# An antibody Fv against a phage antirepressor KilAC domain

The target is a phage antirepressor KilAC domain-containing protein from Veillonella, possibly just one domain of it.

Target sequence: MAEYEPKVDYVDKILSSTNSMTVTQIAADYGLSAKALNKILHDAHIQRSVNGQWILYSDLMRKGYTKTKTHTYMTTDGRLECKASTRWTQKGRLMIHELLKKLGINAVCEEVA

Starting Fv, numbered sequentially along each chain: VH: QVQLQESGAEVMKPGASVKISCKATGYTYTRNEIEWVKQRPGHGLEWIGEINLRSGKTYYNEKFKGKATFTADTSSNTAYMQLSSLTSEDSAVYYCARLRRGDGYWGQGTTLTVSS VL: DIELTQSPATLSVTPGDSVSLSCRASQSVSLALHWYQQKSHESPRLLIKYAFFLESGIPSRFSGSGSGTDFTLSINSVETEDFGMYFCQQDYYRRLTFGGGTKLEIK

Modelled complex:
């Protein structure tokens, strides 16, 4: 009989790193597109779209689920502008994991027999 | 809904052995571990160890090796803990529980009284 | 082995007071710290998982914070139903451990 390998637990991956992740990186771990994950988060009343950016609802802001990464750049017409992107913290990734678990959506690594 | 039903209270004499059962019902999709926990007044909660109901794999707290033995019946989805060579120090409430990854499901507890 | 040290051992308060309960781990457990309530003659009841995540059906007056080694359970405006024992538990390591508990009692 083949040796039984331990099942990879996705929570262990979340707990092993404090690095923040983009929604694209997180979605890939569940076999989802960023668009699909963002829709799930929107439908669960976690976030809304404002001017092309996903923003947490006010009751979830400042709880440490996300952080904003900003940088400045020069436009082609010479103006200095600021671009923001949302990153999900370790805490935010655990919240997403619990939400997806409730919806029956498992991380890809947990689907290995 | 996950539910854990333990066997009833036991009164035993020193030196005897006892077997406590824990029947699991409800969804157990990716988490098959059953924890065993001892609680005595003034001593808090002590993890005895765990058994995986699907694989039968066991892990024991070193303090309870030789005292506790875990088995499982996968067909009835039931875990068992045998406590051997009972002493008064074994008098406690014993829980089975699902505690990994914040599951937080507990049986109702089995009171064991060991007295002369 | 990971010790979880809870303080204080006893909190005596009146309903309406806000309280904070401490749990300190001897080594980092990351966010793998959970909080339980236990009333006399009952099984423990999960309140908070992963230091901060409020379990379904638990009143919002309960909240949790911390990571690594220092964790706090807060109860905003204690109600009479909140009196009892509170335990922290970690599952970062194979061996699960519990804090010694904090008794929340009426003054």
């Amino acid at each position: 009989m083949a040796e039984y390998e331990p099942k990879v637990d996705y929570v262990d991956k979340i707990l092993s790193s404090t690095n923040s992740m983009t929604v694209t990186q997180i979605a890939a771990d569940y076999g989802l597109s960023a668009k699909a994950l963002n829709k799930i988060l929107h439908d669960a009343h976690i976030q809304r779209s404002v001017n092309g950016q996903w923003i947490l609802y006010s009751d979830l802001m400042r709880k440490g689920y996300t952080k904003t990464k900003t940088h400045t750049y020069m436009t082609t017409d010479g103006r200095l502008e600021c671009k923001a992107s949302t990153r999900w913290t370790q805490k935010g990734r655990l919240m997403i994991h619990e939400l997806l678990k409730k919806l029956g959506i498992n991380a890809v690594c947990e689907e290995v027999a | 809904q996950v539910q854990l039903q333990e066997s009833g209270a036991e009164v035993m004499k020193p030196g005897a052995s006892v077997k406590i059962s824990c029947k699991a019902t409800g969804y157990t999709y990716t988490r098959n571990e059953i924890e065993w926990v001892k609680q005595r007044p003034g001593h808090g909660l002590e993890w005895i160890g765990e058994i995986n109901l699907r694989s039968g794999k066991t892990y024991y707290n070193e303090k309870f090796k030789g005292k506790a033995t875990f088995t499982a019946d996968t067909s009835s989805n039931t875990a068992y803990m045998q406590l051997s060579s009972l002493t008064s120090e074994d008098s406690a409430v014993y829980y089975c529980a699902r505690l990994r990854r914040g599951d937080g499901y507990w049986g109702q507890g089995t009171t064991l009284t060991v007295s002369s | 082995d990971i010790e979880l040290t809870q303080s204080p051992a006893t909190l005596s308060v009146t309903p309406g007071d806000s309280v904070s309960l401490s749990c300190r781990a001897s080594q980092s457990v990351s966010l793998a710290l959970h909080w339980y309530q236990q009333k006399s003659h009952e099984s423990p009841r999960l309140l908070i998982k992963y230091a901060f995540f409020l379990e379904s059906g638990i009143p919002s007056r309960f909240s949790g914070s911390g990571s690594g080694t220092d964790f706090t359970l807060s109860i905003n405006s204690v109600e009479t139903e909140d009196f009892g024992m509170y335990f922290c538990q970690q599952d970062y390591y194979r061996r699960l451990t519990f804090g010694g508990g904090t008794k929340l009692e009426i003054k």

Every structure and outcome here is a computed prediction, and none rests on a binding measurement.

## Light CDR-L2 and CDR-L1

The first trial substitutes S to Y at position 56 of the light chain, a CDR-L2 site with no steady hold on the target. The variant ranks about level with the starting design, which remains the reference, meaning the best design so far. Tyrosine finds no lasting partner either, so the position probably lies too far out for extra bulk to matter.

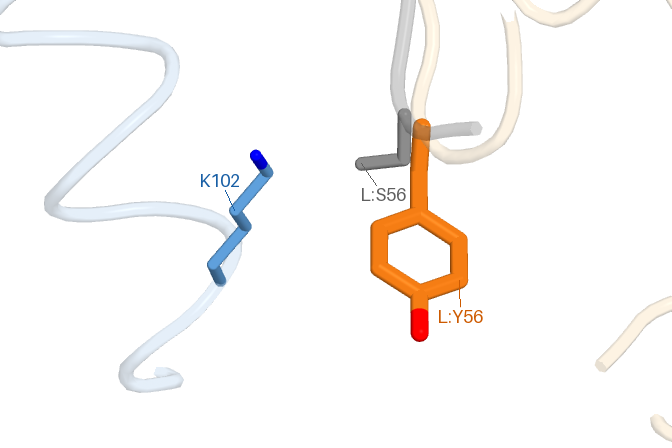
Light S to Y at position 56 near target K102, with the old side chain in gray, the new one in orange and target residues in blue. The close-ups each come from a single predicted structure, whose polar contacts are dashed; the description keeps to bonds found in a majority of the models.

Trial 2 takes F to D at position 52 of the light chain, where the phenyl ring rests against target K91. Predicted affinity is essentially unchanged, and the reference stays. The aspartate forms a salt bridge with K91, but the pose shifts and light S30 loses both its packing against target L15 and its hydrogen bond to that residue's backbone. The new charge pair may simply offset what is given up.

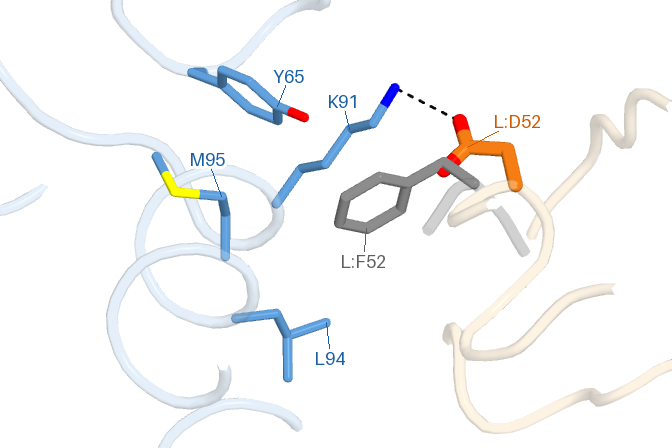
Light F to D at position 52, with target Y65, K91, L94 and M95.

In CDR-L1, light L31 lies against the helical target residues Q90, K91 and L94. Trial 3 substitutes L to Y at position 31. The modelled interface improves, and this variant becomes the reference. Tyrosine keeps the same partners, while the pose moves and light S30 gives up its hydrogen bond to the target L15 backbone. A broad ring plausibly covers L94 and the hydrocarbon stems of Q90 and K91 more fully than leucine does, while its hydroxyl tolerates their polar tips.

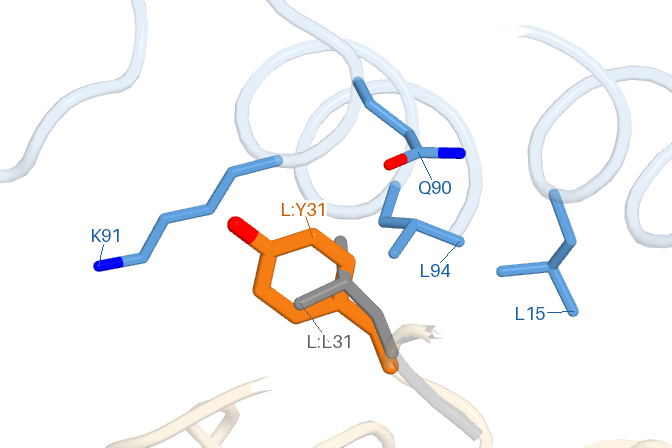
Light L to Y at position 31, with target L15, Q90, K91 and L94.

Trial 4 replaces that tyrosine, still lying on target Q90, K91 and L94, by Y to M at position 31 of the light chain. This ranks lower, so Y31 is kept. Methionine reaches the same residues, yet the pose changes: light Y50 leaves target E98, and light F52 leaves target Y65 and L94, which light F53 picks up. The rigid ring may help seat the neighboring CDR-L2 in a way a flexible chain cannot.

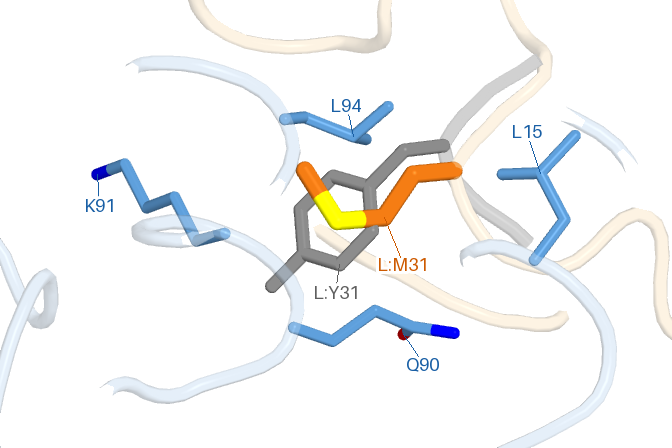
Light Y to M at position 31, with target L15, Q90, K91 and L94.

## Light CDR-L3 and heavy CDR-H2

Light Y92, in CDR-L3, leans on target L15. Trial 5 removes its hydroxyl with Y to F at position 92. By the score, the variant is neither superior nor inferior, and the reference stands. Phenylalanine meets L15 too, which suggests that the ring supplies the contact and the hydroxyl adds little.

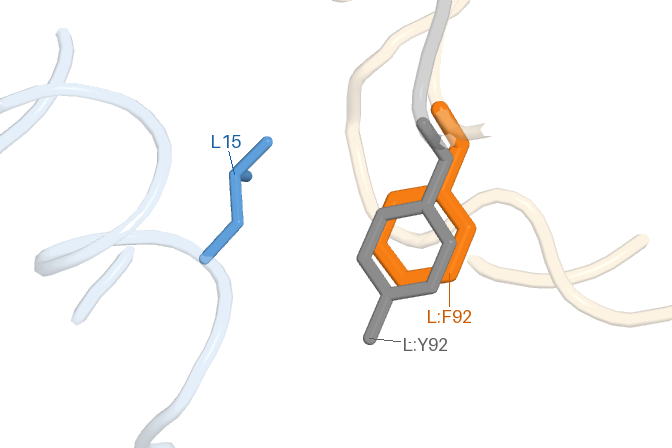
Light Y to F at position 92, with target L15.

Trial 6 moves to the heavy chain for R to N at position 54, a CDR-H2 site where arginine has no consistent target contact in this reference. The ranking hardly moves, and arginine is retained. Asparagine is equally unengaged, so losing the length and positive charge appears to cost nothing.

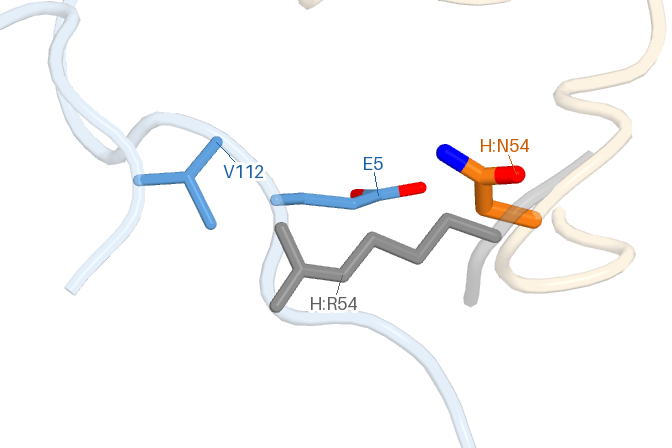
Heavy R to N at position 54, with target E5 and V112.

## Around target M95, E98 and L15

In the current reference, light F53 of CDR-L2 sits against target E98. Trial 7 makes the substitution F to L at position 53. Predicted affinity rises, and the new reference carries both light Y31 and light L53. With a shift in pose, leucine touches target M95 as well as E98. Its nonpolar branches suit the methionine and the stem of the glutamate, so covering both may explain the gain.

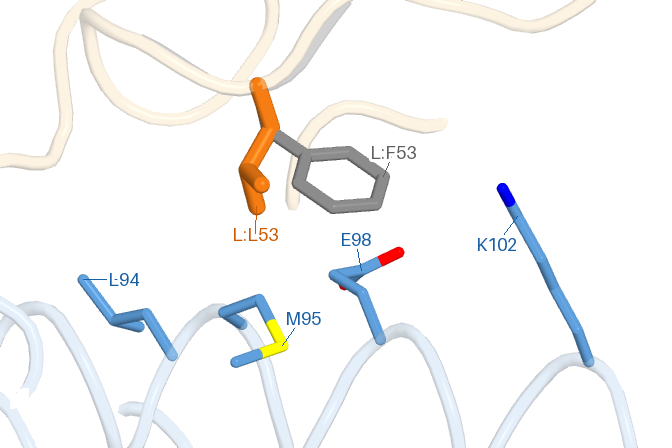
Light F to L at position 53, with target L94, M95, E98 and K102.

Trial 8 puts a ring back at this contact with target M95 and E98, through L to Y at position 53 of the light chain. It ranks alongside the reference, which keeps leucine. Tyrosine holds on to M95 and E98 and adds a hydrogen bond to target K102, and heavy N52 gains one to target E5. Exposed hydrogen bonds compete with water, which may be why these bring no net benefit. Since a ring does as well as leucine here, smaller size alone is unlikely to explain the previous trial.

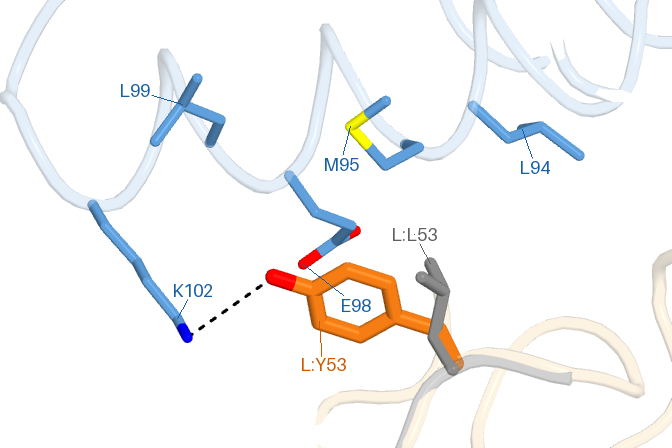
Light L to Y at position 53, with target L94, M95, E98, L99 and K102.

Trial 9 repeats Y to F at position 92 of the light chain, now with light L53 present and the tyrosine still against target L15. The modelled interface holds steady, and Y92 stays. Phenylalanine again preserves the L15 contact, so the hydroxyl looks dispensable in both backgrounds.

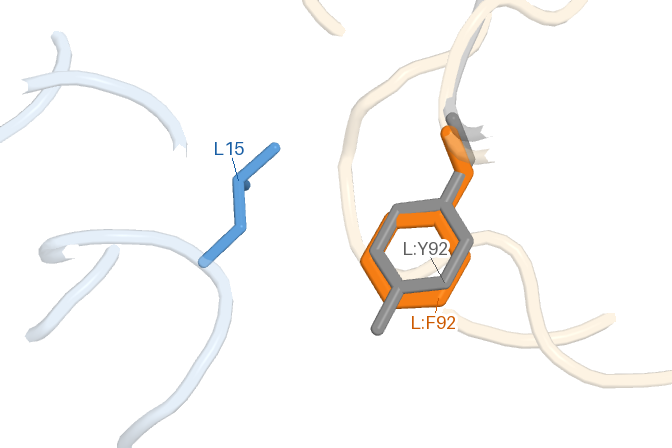
Light Y to F at position 92, shown beside target L15.

Light S30, in CDR-L1, only grazes target L15 and Q90. Trial 10 substitutes S to F at position 30. Predicted affinity falls sharply, and the substitution is dropped. The ring does settle against L15, and no contact is lost elsewhere, so the contacts do not explain the penalty. One possibility is that a bulky nonpolar group fits poorly beside Q90 or strains the loop.

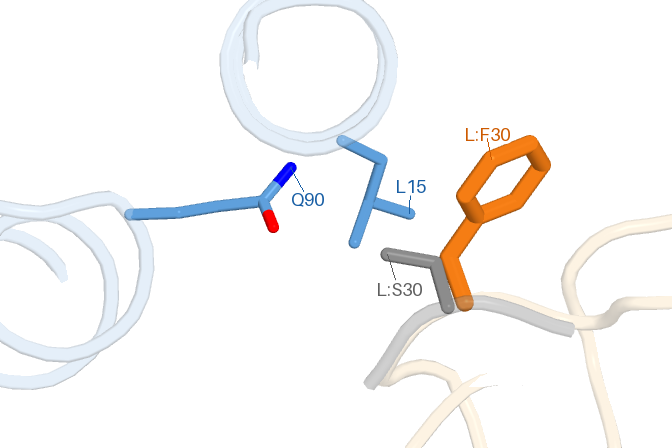
Light S to F at position 30, with target L15 and Q90.

Nearby, light A32 also just brushes target L15. Trial 11 introduces A to F at position 32. The variant ranks far worse than the reference and is set aside. Phenylalanine reaches target V11 and L15, but the pose is displaced, separating light Y31 from target Q90 and light Y92 from L15. The ring seems to act as a wedge, making its own contacts at its neighbors' expense.

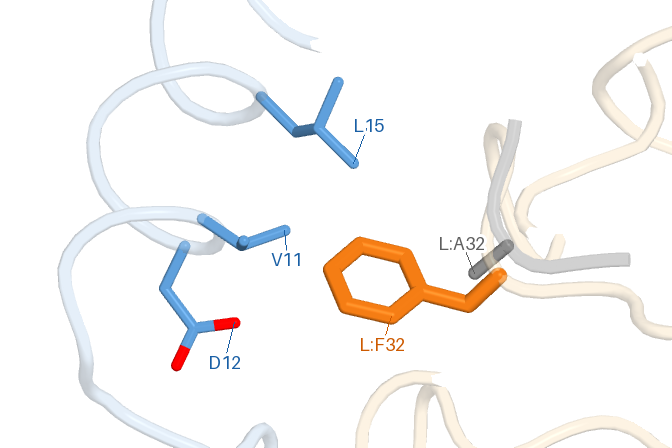
Light A to F at position 32, with target V11, D12 and L15.

Trial 12 makes a smaller change to the same alanine at the edge of target L15: A to T at position 32 of the light chain. This is inferior by the score, though less severely than phenylalanine, and alanine remains. Threonine presses against L15, and again the pose moves. The penalty grows with side-chain size, suggesting that there is little room here beyond a methyl group.

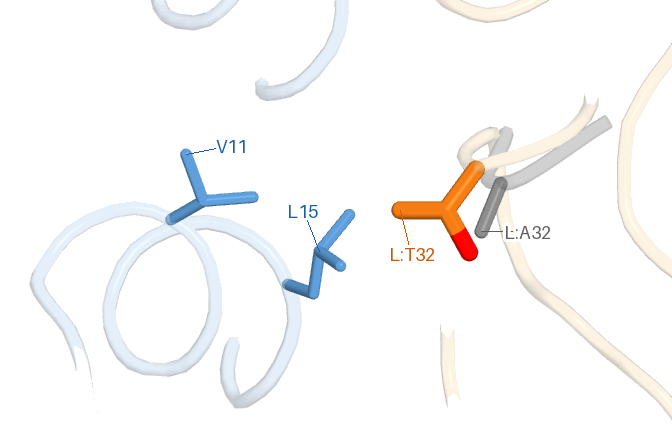
Light A to T at position 32, with target V11 and L15.

## Target Y65, K91 and L94, and the heavy-chain edge

Light F52 now spans target Y65, in a loop, and the helical K91 and L94. Trial 13 substitutes F to L at position 52. The modelled interface deteriorates markedly, so F52 is kept. Leucine retains only K91, and the pose shifts. It probably lacks the reach and flat face needed to bridge loop and helix. Aspartate was neutral here earlier, but it offered a salt bridge and replaced a ring that then touched only K91.

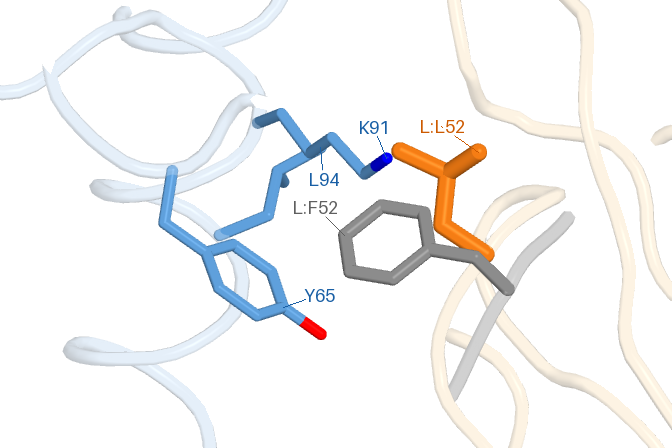
Light F to L at position 52, with target Y65, K91 and L94.

In the present reference, heavy R54 lies against target Y4, a loop residue near the N terminus, and hydrogen-bonds to it. Trial 14 makes R to Q at position 54. Predicted affinity stays about the same, and the reference is unchanged. Glutamine has no steady partner, while heavy Y29 gains contact with target K101. Either that compensates or, as the neutral asparagine result also allows, this position contributes little.

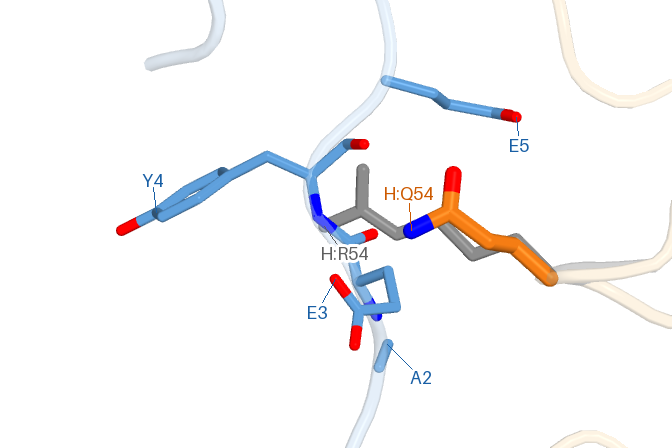
Heavy R to Q at position 54, with target A2, E3, Y4 and E5.

Trial 15 returns to the light-chain ring covering target Q90, K91 and L94, with Y to N at position 31. The variant ranks worse, and tyrosine stays. Asparagine hydrogen-bonds to Q90 and touches L94 but loses K91, while light S30 gains hydrogen bonds to target Q90 and the L15 backbone. Tyrosine has now ranked above leucine, methionine and asparagine, which suggests that broad aromatic coverage is worth more here than added polar bonds.

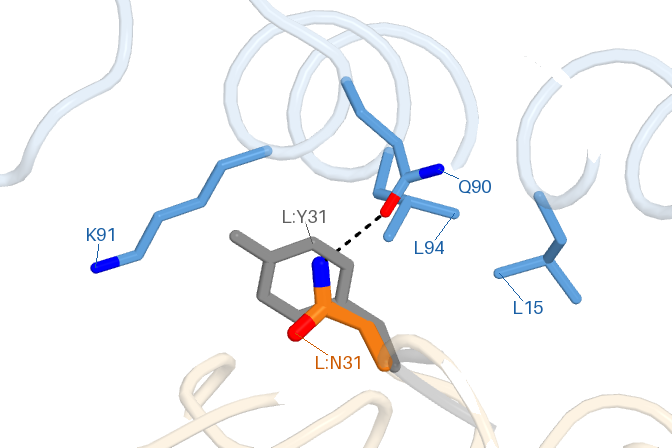
Light Y to N at position 31, with target L15, Q90, K91 and L94.

Heavy T30, in CDR-H1, makes only glancing contact with target N106, in a loop near the C terminus. Trial 16 substitutes T to L at position 30. There is no real difference by the score, so threonine is retained. Leucine lies against target N106 and E110, and heavy Y29 also reaches N106. These polar, probably mobile residues may offer too little nonpolar surface to reward a leucine.

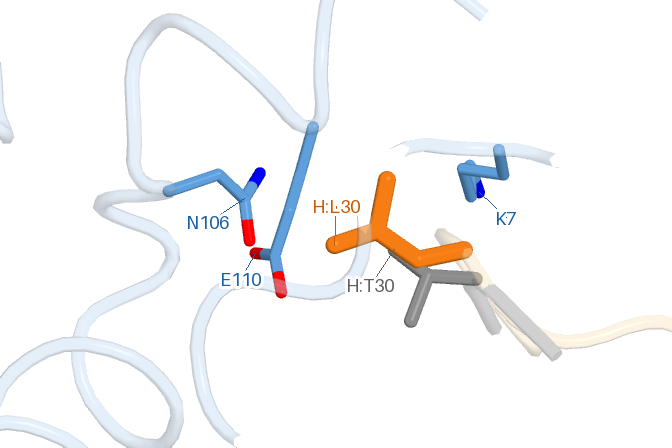
Heavy T to L at position 30, with target K7, N106 and E110.

Trial 17 revisits the light-chain bridge across target Y65, K91 and L94, using F to I at position 52. Predicted affinity falls, and the reference keeps phenylalanine. Like leucine, isoleucine holds only K91, but this time light L53 picks up target L94, which may be why the loss is milder. Hydrophobic character alone appears insufficient to replace the ring.

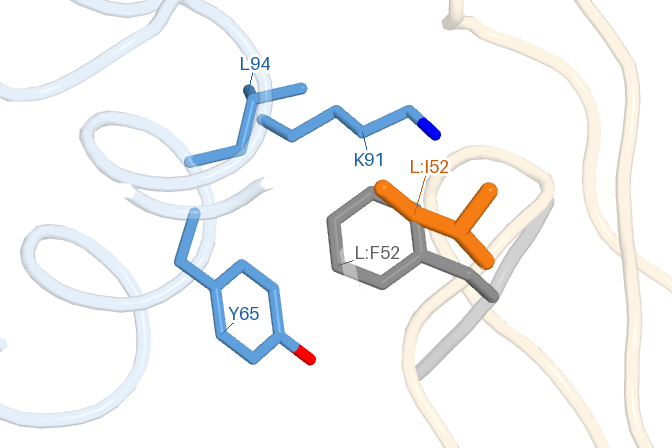
Light F to I at position 52, with target Y65, K91 and L94.

## The light framework beside CDR-L2

Light K49, a framework residue, lies along target E98 and forms a salt bridge with it, while sitting close to the like charge of target K101. Trial 18 substitutes K to P at position 49. The variant ranks far lower and is not carried forward. Proline has no stable target contact, although the backbone of heavy R101 gains a hydrogen bond to target K101. Losing the E98 interaction probably outweighs any relief from repulsion. Proline may also distort the backbone leading into CDR-L2, and this trial cannot separate the two effects.

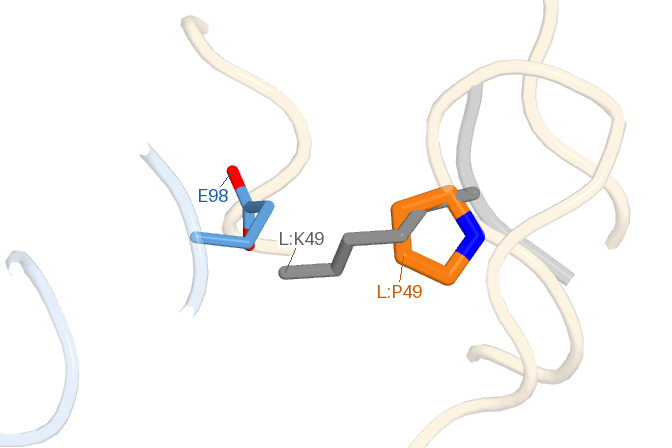
Light K to P at position 49, with target E98.

## The resulting interface

The best design overall is the reference from trial 7, carrying the light-chain substitutions L to Y at position 31 and F to L at position 53. It ranks far higher than the starting design, and its interface is predicted with moderate confidence.

Its sequence: VH: QVQLQESGAEVMKPGASVKISCKATGYTYTRNEIEWVKQRPGHGLEWIGEINLRSGKTYYNEKFKGKATFTADTSSNTAYMQLSSLTSEDSAVYYCARLRRGDGYWGQGTTLTVSS VL: DIELTQSPATLSVTPGDSVSLSCRASQSVSYALHWYQQKSHESPRLLIKYAFLLESGIPSRFSGSGSGTDFTLSINSVETEDFGMYFCQQDYYRRLTFGGGTKLEIK

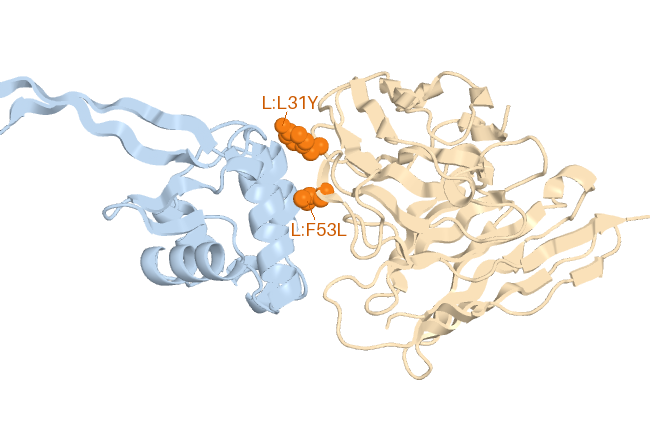
The whole final complex, with the target in pale blue, the binder in pale orange and side chains that differ from the start as orange spheres.

The predictions favor broad light-chain coverage of the target's helical surface from Q90 to E98. They prefer tyrosine at light 31, over Q90, K91 and L94, and phenylalanine at light 52, linking K91 and L94 to Y65. Light 53 does equally well with leucine or tyrosine against M95 and E98, and light 92 accepts tyrosine or phenylalanine against L15. Light Y50, never varied, joins target V11 to L94 and E98.

Charge pairs surround this packing. Light K49 pairs with target E98 and looks worth keeping, though only proline was tried in its place. Heavy R101 pairs with target D9 and D12 and rests on V11, heavy R31 pairs with target D9, and heavy D103 pairs with target K101. These heavy-chain pairings appear in the model but were not tested by substitution.

The predictions favor keeping light 30 and 32 small beside target L15, and avoiding aliphatic replacements for the rings at light 31 and 52, asparagine at light 31 and proline at light 49. The substitutions tried at light 56, heavy 30 and heavy 54 make little difference. Extra hydrogen bonds or peripheral contacts bring no evident predicted gain, so the models favor preserving the fit of the central light-chain rings.